How can a nanobody grip a surface where greasy side chains lie among polar groups and the backbone of β-strands? It must cover the nonpolar patches closely while giving any buried polar atoms a partner. This was the problem posed by the small subunit of nitrite reductase (NADH).

Target sequence: MENNWIAIGHIDDIPLRGARCVKTPQGKIAVFRTAENEVFAIEDHCPHKGGPLSQGIVHGKAVTCPLHNWVISLESGKALGADEGAVATIDIRNEAGALSIRLTHQMMAAAE

Starting nanobody: QVQLVESGGGLVQAGGSLRLSCAASGFTFSVWRMEWYRQAPGKEREGVADISPDGHGTRYADSVKGRFTISRDNAKNTVYLQMNSLKPEDTAVYYCNVNIVNGDWELNDYWGQGTQVTVSA

Co-folded model of the target and the binder:
Amino acid sequence: MENNWIAIGHIDDIPLRGARCVKTPQGKIAVFRTAENEVFAIEDHCPHKGGPLSQGIVHGKAVTCPLHNWVISLESGKALGADEGAVATIDIRNEAGALSIRLTHQMMAAAE
Amino acid sequence: QVQLVESGGGLVQAGGSLRLSCAASGFTFSVWRMEWYRQAPGKEREGVADISPDGHGTRYADSVKGRFTISRDNAKNTVYLQMNSLKPEDTAVYYCNVNIVNGDWELNDYWGQGTQVTVSA
Repeated sequence: MENNWIAIGHIDDIPLRGARCVKTPQGKIAVFRTAENEVFAIEDHCPHKGGPLSQGIVHGKAVTCPLHNWVISLESGKALGADEGAVATIDIRNEAGALSIRLTHQMMAAAE
Repeated sequence: QVQLVESGGGLVQAGGSLRLSCAASGFTFSVWRMEWYRQAPGKEREGVADISPDGHGTRYADSVKGRFTISRDNAKNTVYLQMNSLKPEDTAVYYCNVNIVNGDWELNDYWGQGTQVTVSA
């Protein structure tokens, strides 16, 4: 499954210290933009009860889940502190503001 | 409006060749990876080949490697499947496919109507 890079849009479409979701048949992917214009893509589904990470508070390279304040690393998808949860990370690249994510065939398939 | 139209199917004897075409419209063709799938009666749809946006990255199912070649012409918005050394087990409806993220950041899956390929013994 090489070369599954899918163009999604432009970094200007994402609010600073915020996120925008890619809606897929298999769920939402939250694409975050840090204050330093770094981008990270993770599943929009907090390990604890599925809270929407895209609505969380972005601080540095982490996001705080709005439901129960779990802090998730945007780089690794892992919960920080005492919690043991993780979310899947999605490879993302930024080429002069043009954003692409790397999806597996399963993530692109339409559900019946 | 995204549209994919396959053509070039037909009846051919085993060992023969066919070239399928998929004409694409309604999107920026050169940005997106294109795929060919096939479905034989009573079987699940399976991937046959895919090609990167620039045309240089290709992948093939093991059952067709060395016999089929995927290519694209970004100036004509067309993807091709050259099928050589055809076997009866290649009999199927062949589909063109693209996955596109639209301006609302929604991933959508688009399919053509398919073209029938029948390989007789």

Residues are numbered sequentially along each chain, without an antibody numbering scheme. Every structure and binding outcome here was computed, and nothing was measured.

At the start, the binder's CDR3 lay along the target's strands. Its Val101 touched target Ile8, its Trp105 lay among target residues including Ile8, Ile14, Val22 and Val31, and its Trp105 and Leu107 formed backbone-to-backbone hydrogen bonds with target Lys23. Binder Arg33 and Arg59 hydrogen-bonded to target Asn4. Each variant was made from, and compared with, the best design so far, called the template. All swaps were in the binder.

## Variant 1: a smaller ring

W105F with D109S scored far below the template, and no reliable pose emerged. Binder Trp105 had hydrogen-bonded to the backbone of target Ile8. Phenylalanine lacks the indole NH and covers less surface, which probably mattered more than replacing binder Asp109, a residue that only grazed target Ala110.

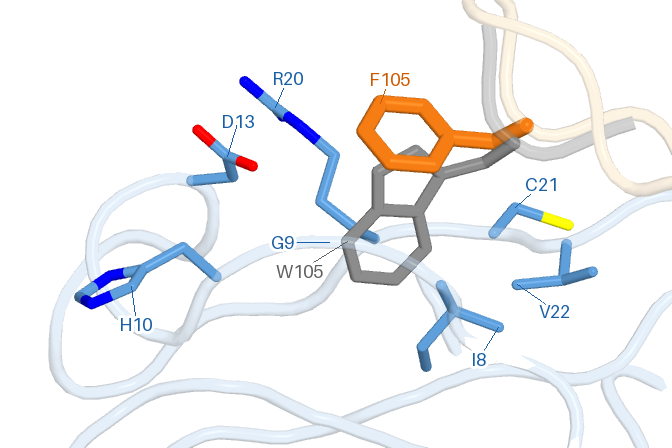
W105F is shown near target Ile8, Arg20 and Val22, with the old side chain gray, the new one orange and target residues blue. These views use one predicted model apiece and draw its polar contacts as dashes; the text follows the consensus of the predictions, so the two can differ.

## Variant 2: replacing two aspartates

D104Y with D109L was a poorer predicted binder, without a dependable pose. These CDR3 aspartates had only brushed target Arg20 and Ala110, respectively, so their contacts did not explain the drop.

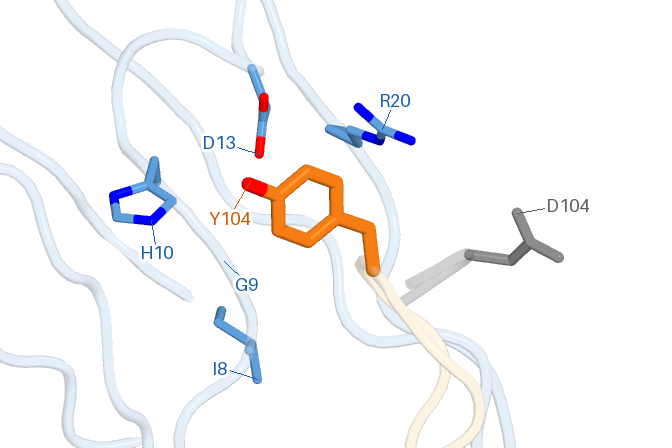
D104Y is shown near target Ile8, Asp13 and Arg20.

## Variant 3: branched side chains

W105V with L107I ranked far lower and could not be placed with confidence. Valine probably left much of the tryptophan's space empty. Binder Leu107 had rested against target Thr24 and Met108, but the effect of changing it could not be separated here.

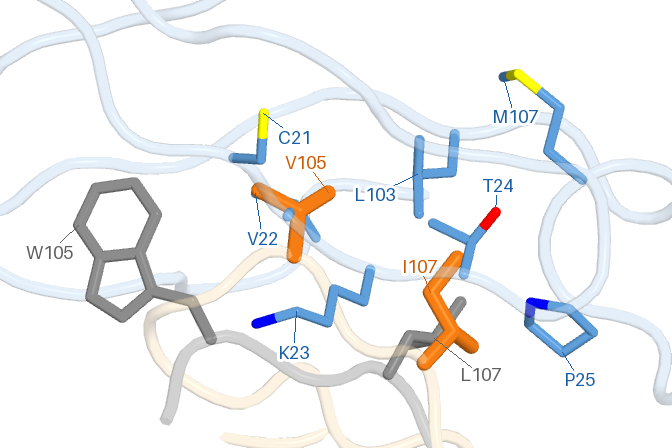
W105V and L107I are overlaid on the earlier pose, near target Val22, Lys23 and Thr24.

## Variant 4: proline beside phenylalanine

D104P with W105F was predicted to be severely damaging, leaving the pose uncertain. Proline restricts the backbone and may have distorted CDR3, but the shared loss of binder Trp105 offered a simpler explanation for both this result and variant 1.

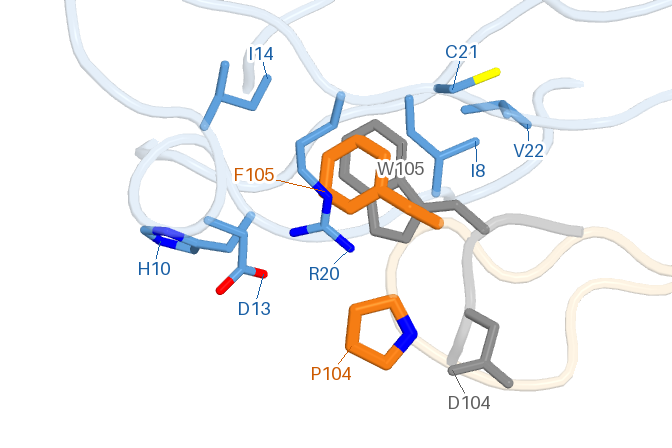
W105F and D104P are shown near target Ile8, Ile14 and Arg20.

## Variant 5: neutral polar groups

D50N with D109S was predicted to be advantageous and became the template. In CDR2, binder Asn50 grazed target Asn3, whereas the aspartate had made no lasting contact. Binder Ser109 had no steady partner. Binder Arg33 gained contact with target Ile6, while binder Arg59 lost its hydrogen bond to target Asn4. Removing two negative charges may have helped, but these small contact changes did not establish a cause.

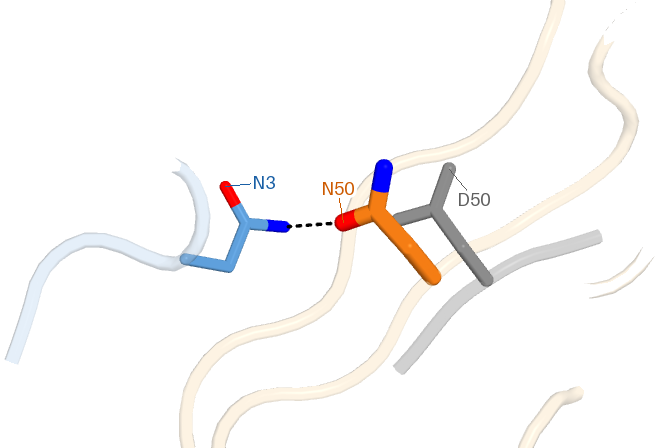
D50N is shown beside target Asn3.

## Variant 6: swaps in two loops

D54E with G103L ranked level with the template and was not kept. Binder position 54, in CDR2, stayed clear of the target. Binder Leu103 made a backbone hydrogen bond to target Arg20, which the glycine had only brushed, while binder Arg33 lost target Ile6. A new hydrogen bond did not guarantee a better prediction.

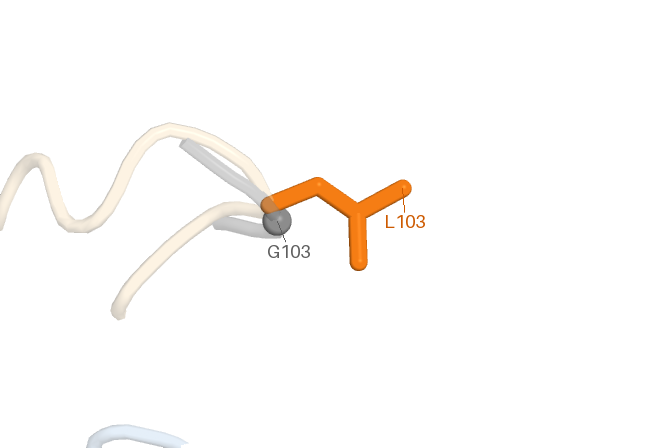
G103L is shown, with no target residue near enough to draw.

## Variant 7: a carboxylate and a phenol

V101D with W105Y was predicted to destabilize the complex greatly, and no credible pose remained. Aspartate brought charge to where binder Val101 had met nonpolar target Ile8, while tyrosine could not reproduce the indole's shape. Either might have been enough.

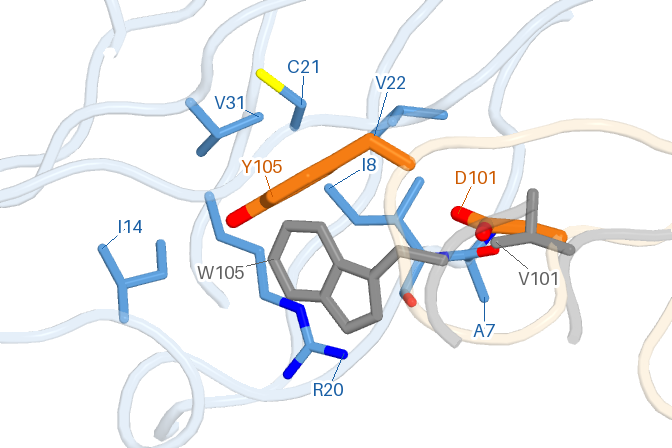
W105Y and V101D are overlaid on the earlier pose, near target Ile8, Val22 and Val31.

## Variant 8: two tyrosines

V101Y with E106Y scored far below the template, with no trustworthy pose. A ring may have been too bulky for the valine's place against target Ile8. Binder Glu106 had leaned on target Lys23, so a possible charge attraction also disappeared.

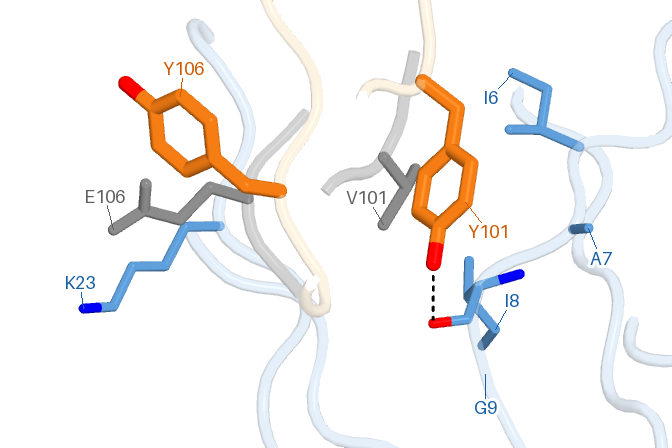
V101Y and E106Y are shown near target Ile6, Ile8 and Lys23.

## Variant 9: glutamate and valine

W105E with S109V was a much poorer predicted binder and had no settled pose. Binder Ser109 had no steady contact to lose. The likelier cause was exchanging the broad indole for a carboxylate among the target's isoleucines and valines, where shedding water would be costly.

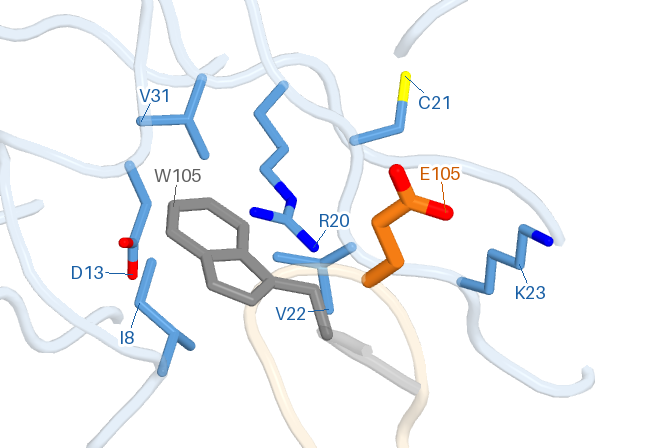
W105E is overlaid on the earlier pose, near target Ile8, Val22 and Val31.

## Variant 10: a longer amide

D54L with N99Q was predicted to be tolerated, without improving on the template. Binder Leu54 found no partner. In CDR3, Asn99 had packed against target Met108, whereas Gln99 only skimmed target Ile6, Leu103, Met107 and Met108. Its polar tip was perhaps ill suited to these greasy neighbors. Target Ile6 lost binder Arg33 and gained binder Val101.

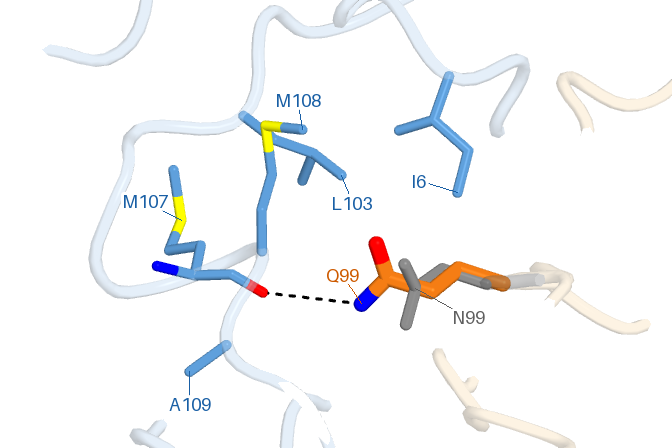
N99Q is shown near target Ile6, Leu103, Met107 and Met108.

## Variant 11: tyrosine and leucine

D54Y with V101L ranked far lower, and the pose became unreliable. Binder position 54 had made no steady contact and had accepted other swaps, so suspicion fell on position 101. Even a slightly larger, differently branched side chain seemed to fit poorly against target Ile8.

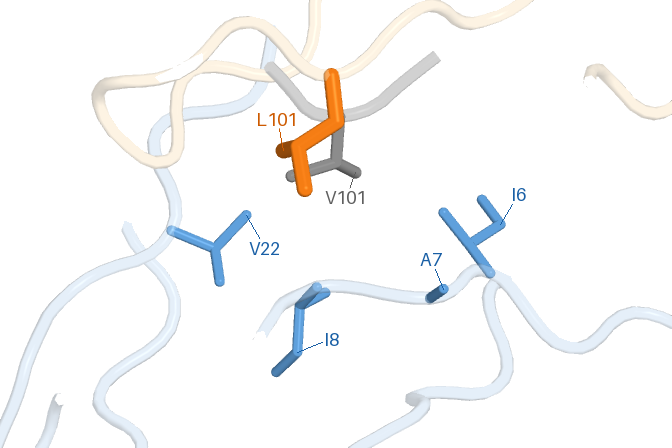
V101L is shown near target Ile6, Ile8 and Val22.

## Variant 12: threonine and isoleucine

N99T with L107I scored about even with the template, which stayed. Binder Thr99 still met target Met108. Binder Ile107 kept the backbone bond to target Lys23 and contact with Thr24, adding target Val22, Leu103 and Met108. Losses elsewhere, of binder Trp32 on target Ala7 and binder Arg33 on target Ile6, may have offset this. Isoleucine's acceptance here pointed to W105V as the problem in variant 3.

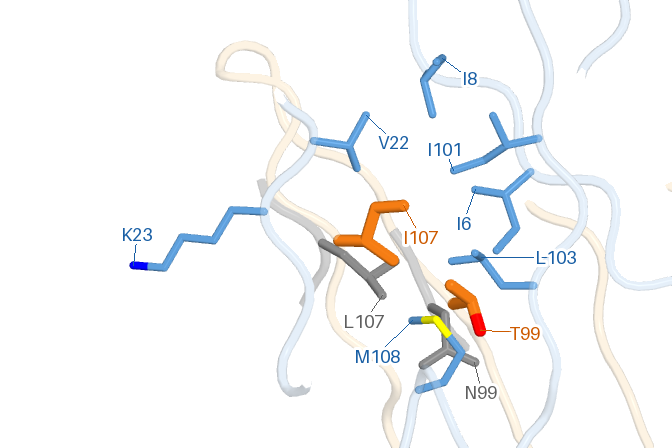
L107I and N99T are shown near target Val22, Lys23, Leu103 and Met108.

## Variant 13: proline and phenylalanine

D54P with L107F was predicted to be neutral and was set aside. Binder Pro54 stayed off the target. Binder Phe107 retained the backbone bond to target Lys23 and touched target Ile6, Thr24 and Leu103, suggesting room for varied hydrophobic shapes. Target Ile6 again traded binder Arg33 for Val101.

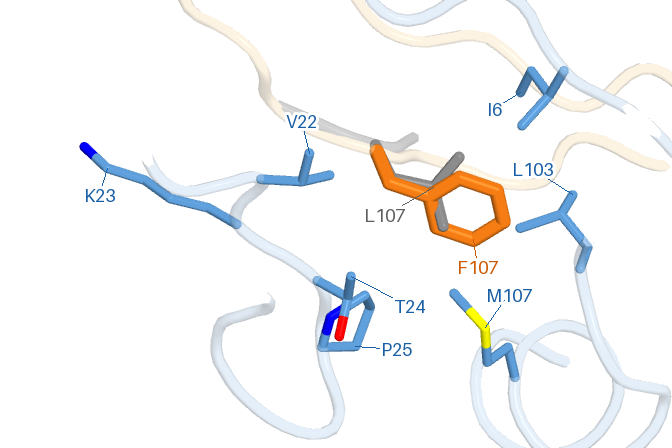
L107F is shown near target Ile6, Thr24 and Leu103.

## Variant 14: methionine and glutamate

N99M with G103E scored far above the template and replaced it. Binder Met99 packed against target Leu103 and Ala111 as well as Met108. Binder Glu103 made a backbone hydrogen bond to target Arg20. Binder Arg33 shifted from target Ile6 to target Leu103, and binder Val101 picked up target Ile6.

Methionine's flexible, nonpolar chain plausibly suited this patch better than asparagine, glutamine or threonine. Leucine at binder position 103 had made the same kind of bond without benefit, which suggested a larger role for Met99. However, neither swap was tried alone, and glutamate's charge may have helped near the arginine.

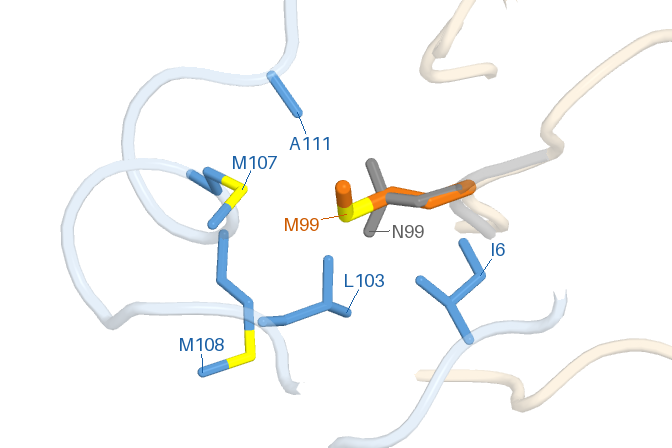
N99M is shown near target Leu103, Met108 and Ala111.

## Variant 15: asparagine and phenylalanine

M99N with V101F was predicted to be highly damaging, with no convincing pose. The first swap gave up the methionine's packing, but earlier templates had held a pose with Asn99. That implicated the phenylalanine, which probably crowded target Ile6 and Ile8.

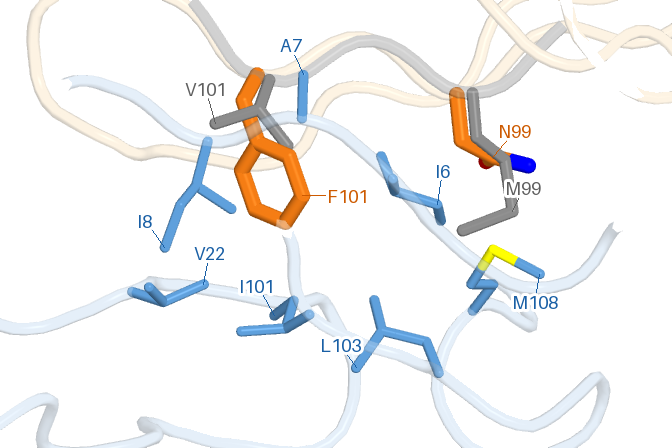
V101F and M99N are shown near target Ile6, Ile8, Leu103 and Met108.

## Variant 16: two hydroxyl groups

V101Y with L107T ranked far below the template and yielded no firm pose. Tyrosine again put bulk where binder Val101 had met target Ile6 and Ile8. Threonine also offered less nonpolar surface than leucine beside target Thr24, although its share of the loss was unknown.

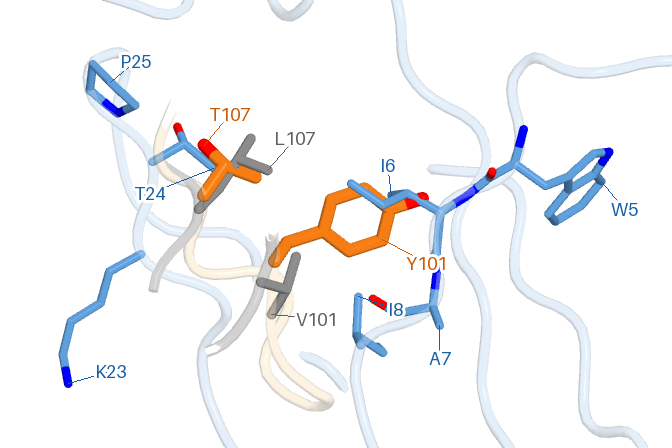
V101Y and L107T are overlaid on the earlier pose, near target Ile6, Ile8 and Thr24.

## Variant 17: one extra carbon each

N50Q with S109T was predicted to destabilize the complex sharply. In this template, binder Asn50 hydrogen-bonded to target Asn3, and binder Ser109 to the backbone of target Ala111. Gln50 merely touched Asn3, and Thr109 lost steady contact. Binder Arg33 and Met99 also lost target Leu103, and binder Trp32 lost target Ile6. These polar contacts apparently depended on exact length and shape.

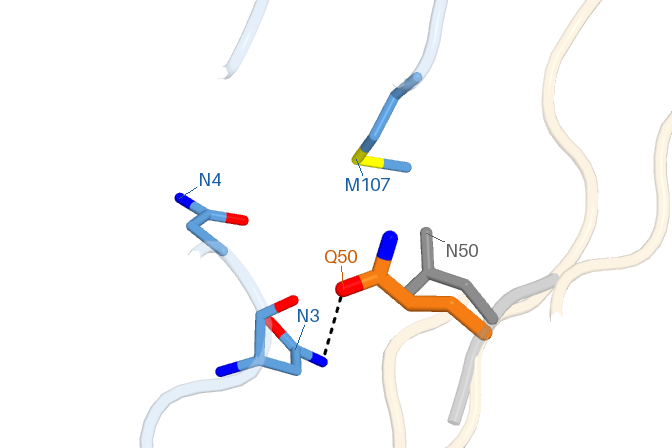
N50Q is shown near target Asn3, Asn4 and Met107.

## Variant 18: leucine and asparagine

W105L with E106N was a far poorer predicted binder, lacking a well-defined pose. Leucine stayed hydrophobic but could supply neither the indole's breadth nor its hydrogen bond to target Ile8. Asparagine also removed the binder's negative charge beside target Lys23.

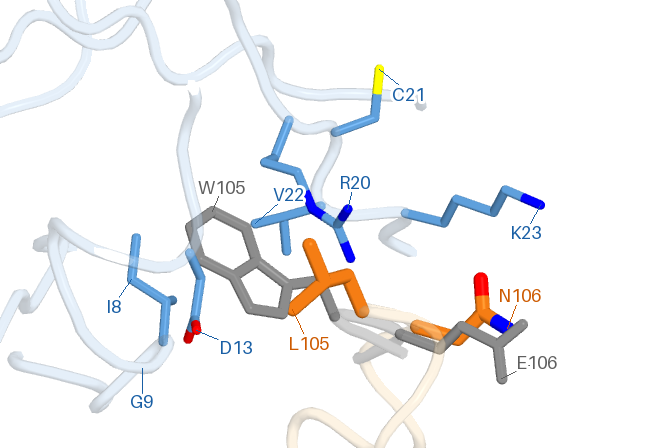
W105L and E106N are shown near target Ile8, Val22 and Lys23.

## Variant 19: glutamine and isoleucine

S52Q with S109I scored far below the template. In CDR2, Gln52 lost the serine's faint contact with target Asn3. Binder Ile109 still touched target Ala111, as framework Trp111 now did, but the hydrogen bond was gone. As in variant 17, extra bulk seemed a poor exchange for that bond.

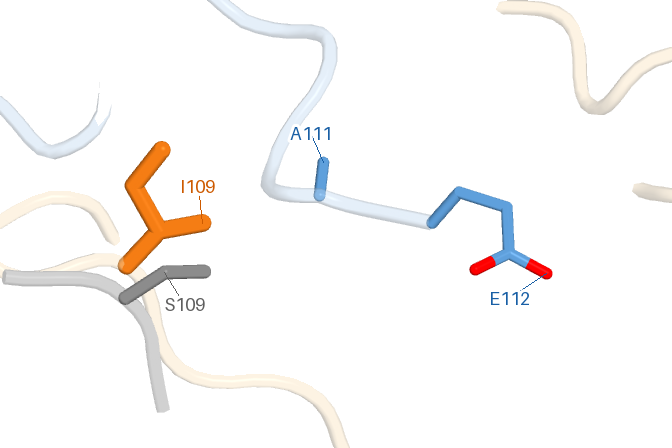
S109I is shown near target Ala111 and Glu112.

## What this target wants

The best design was variant 14, carrying D50N, N99M, G103E and D109S. It ranked far higher than the start, with a moderately confident predicted interface.

Final nanobody: QVQLVESGGGLVQAGGSLRLSCAASGFTFSVWRMEWYRQAPGKEREGVANISPDGHGTRYADSVKGRFTISRDNAKNTVYLQMNSLKPEDTAVYYCNVMIVNEDWELNSYWGQGTQVTVSA

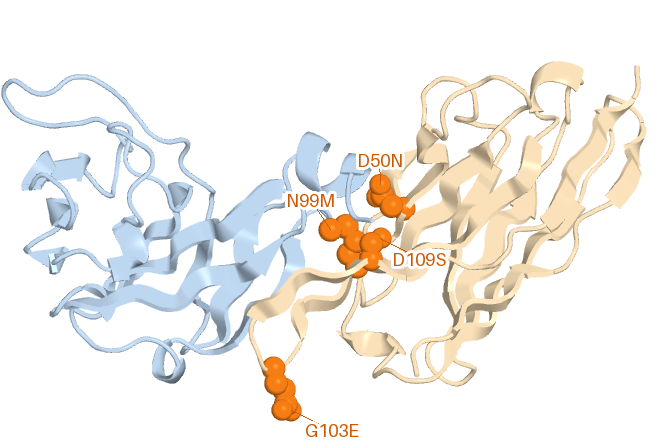
The final complex is shown with the target pale blue, the binder pale orange and side chains that differ from the start as orange spheres.

The predictions favored a CDR3 anchored by Trp105, with compact Val101 against target Ile6 and Ile8 and backbone pairing to target Lys23. Binder position 107 accepted leucine, isoleucine or phenylalanine. Nonpolar Met99 over target Leu103, Met108 and Ala111 was favored together with Glu103 near target Arg20. At the edges, the preference was for short, neutral hydrogen-bonding groups: Asn50 for target Asn3 and Ser109 for target Ala111. Binder position 54 offered little to gain.

Because swaps came in pairs, individual roles remained inferences. Still, the predictions argued against enlarging binder residues 50 and 109, putting bulk or charge at 101 and, above all, replacing Trp105.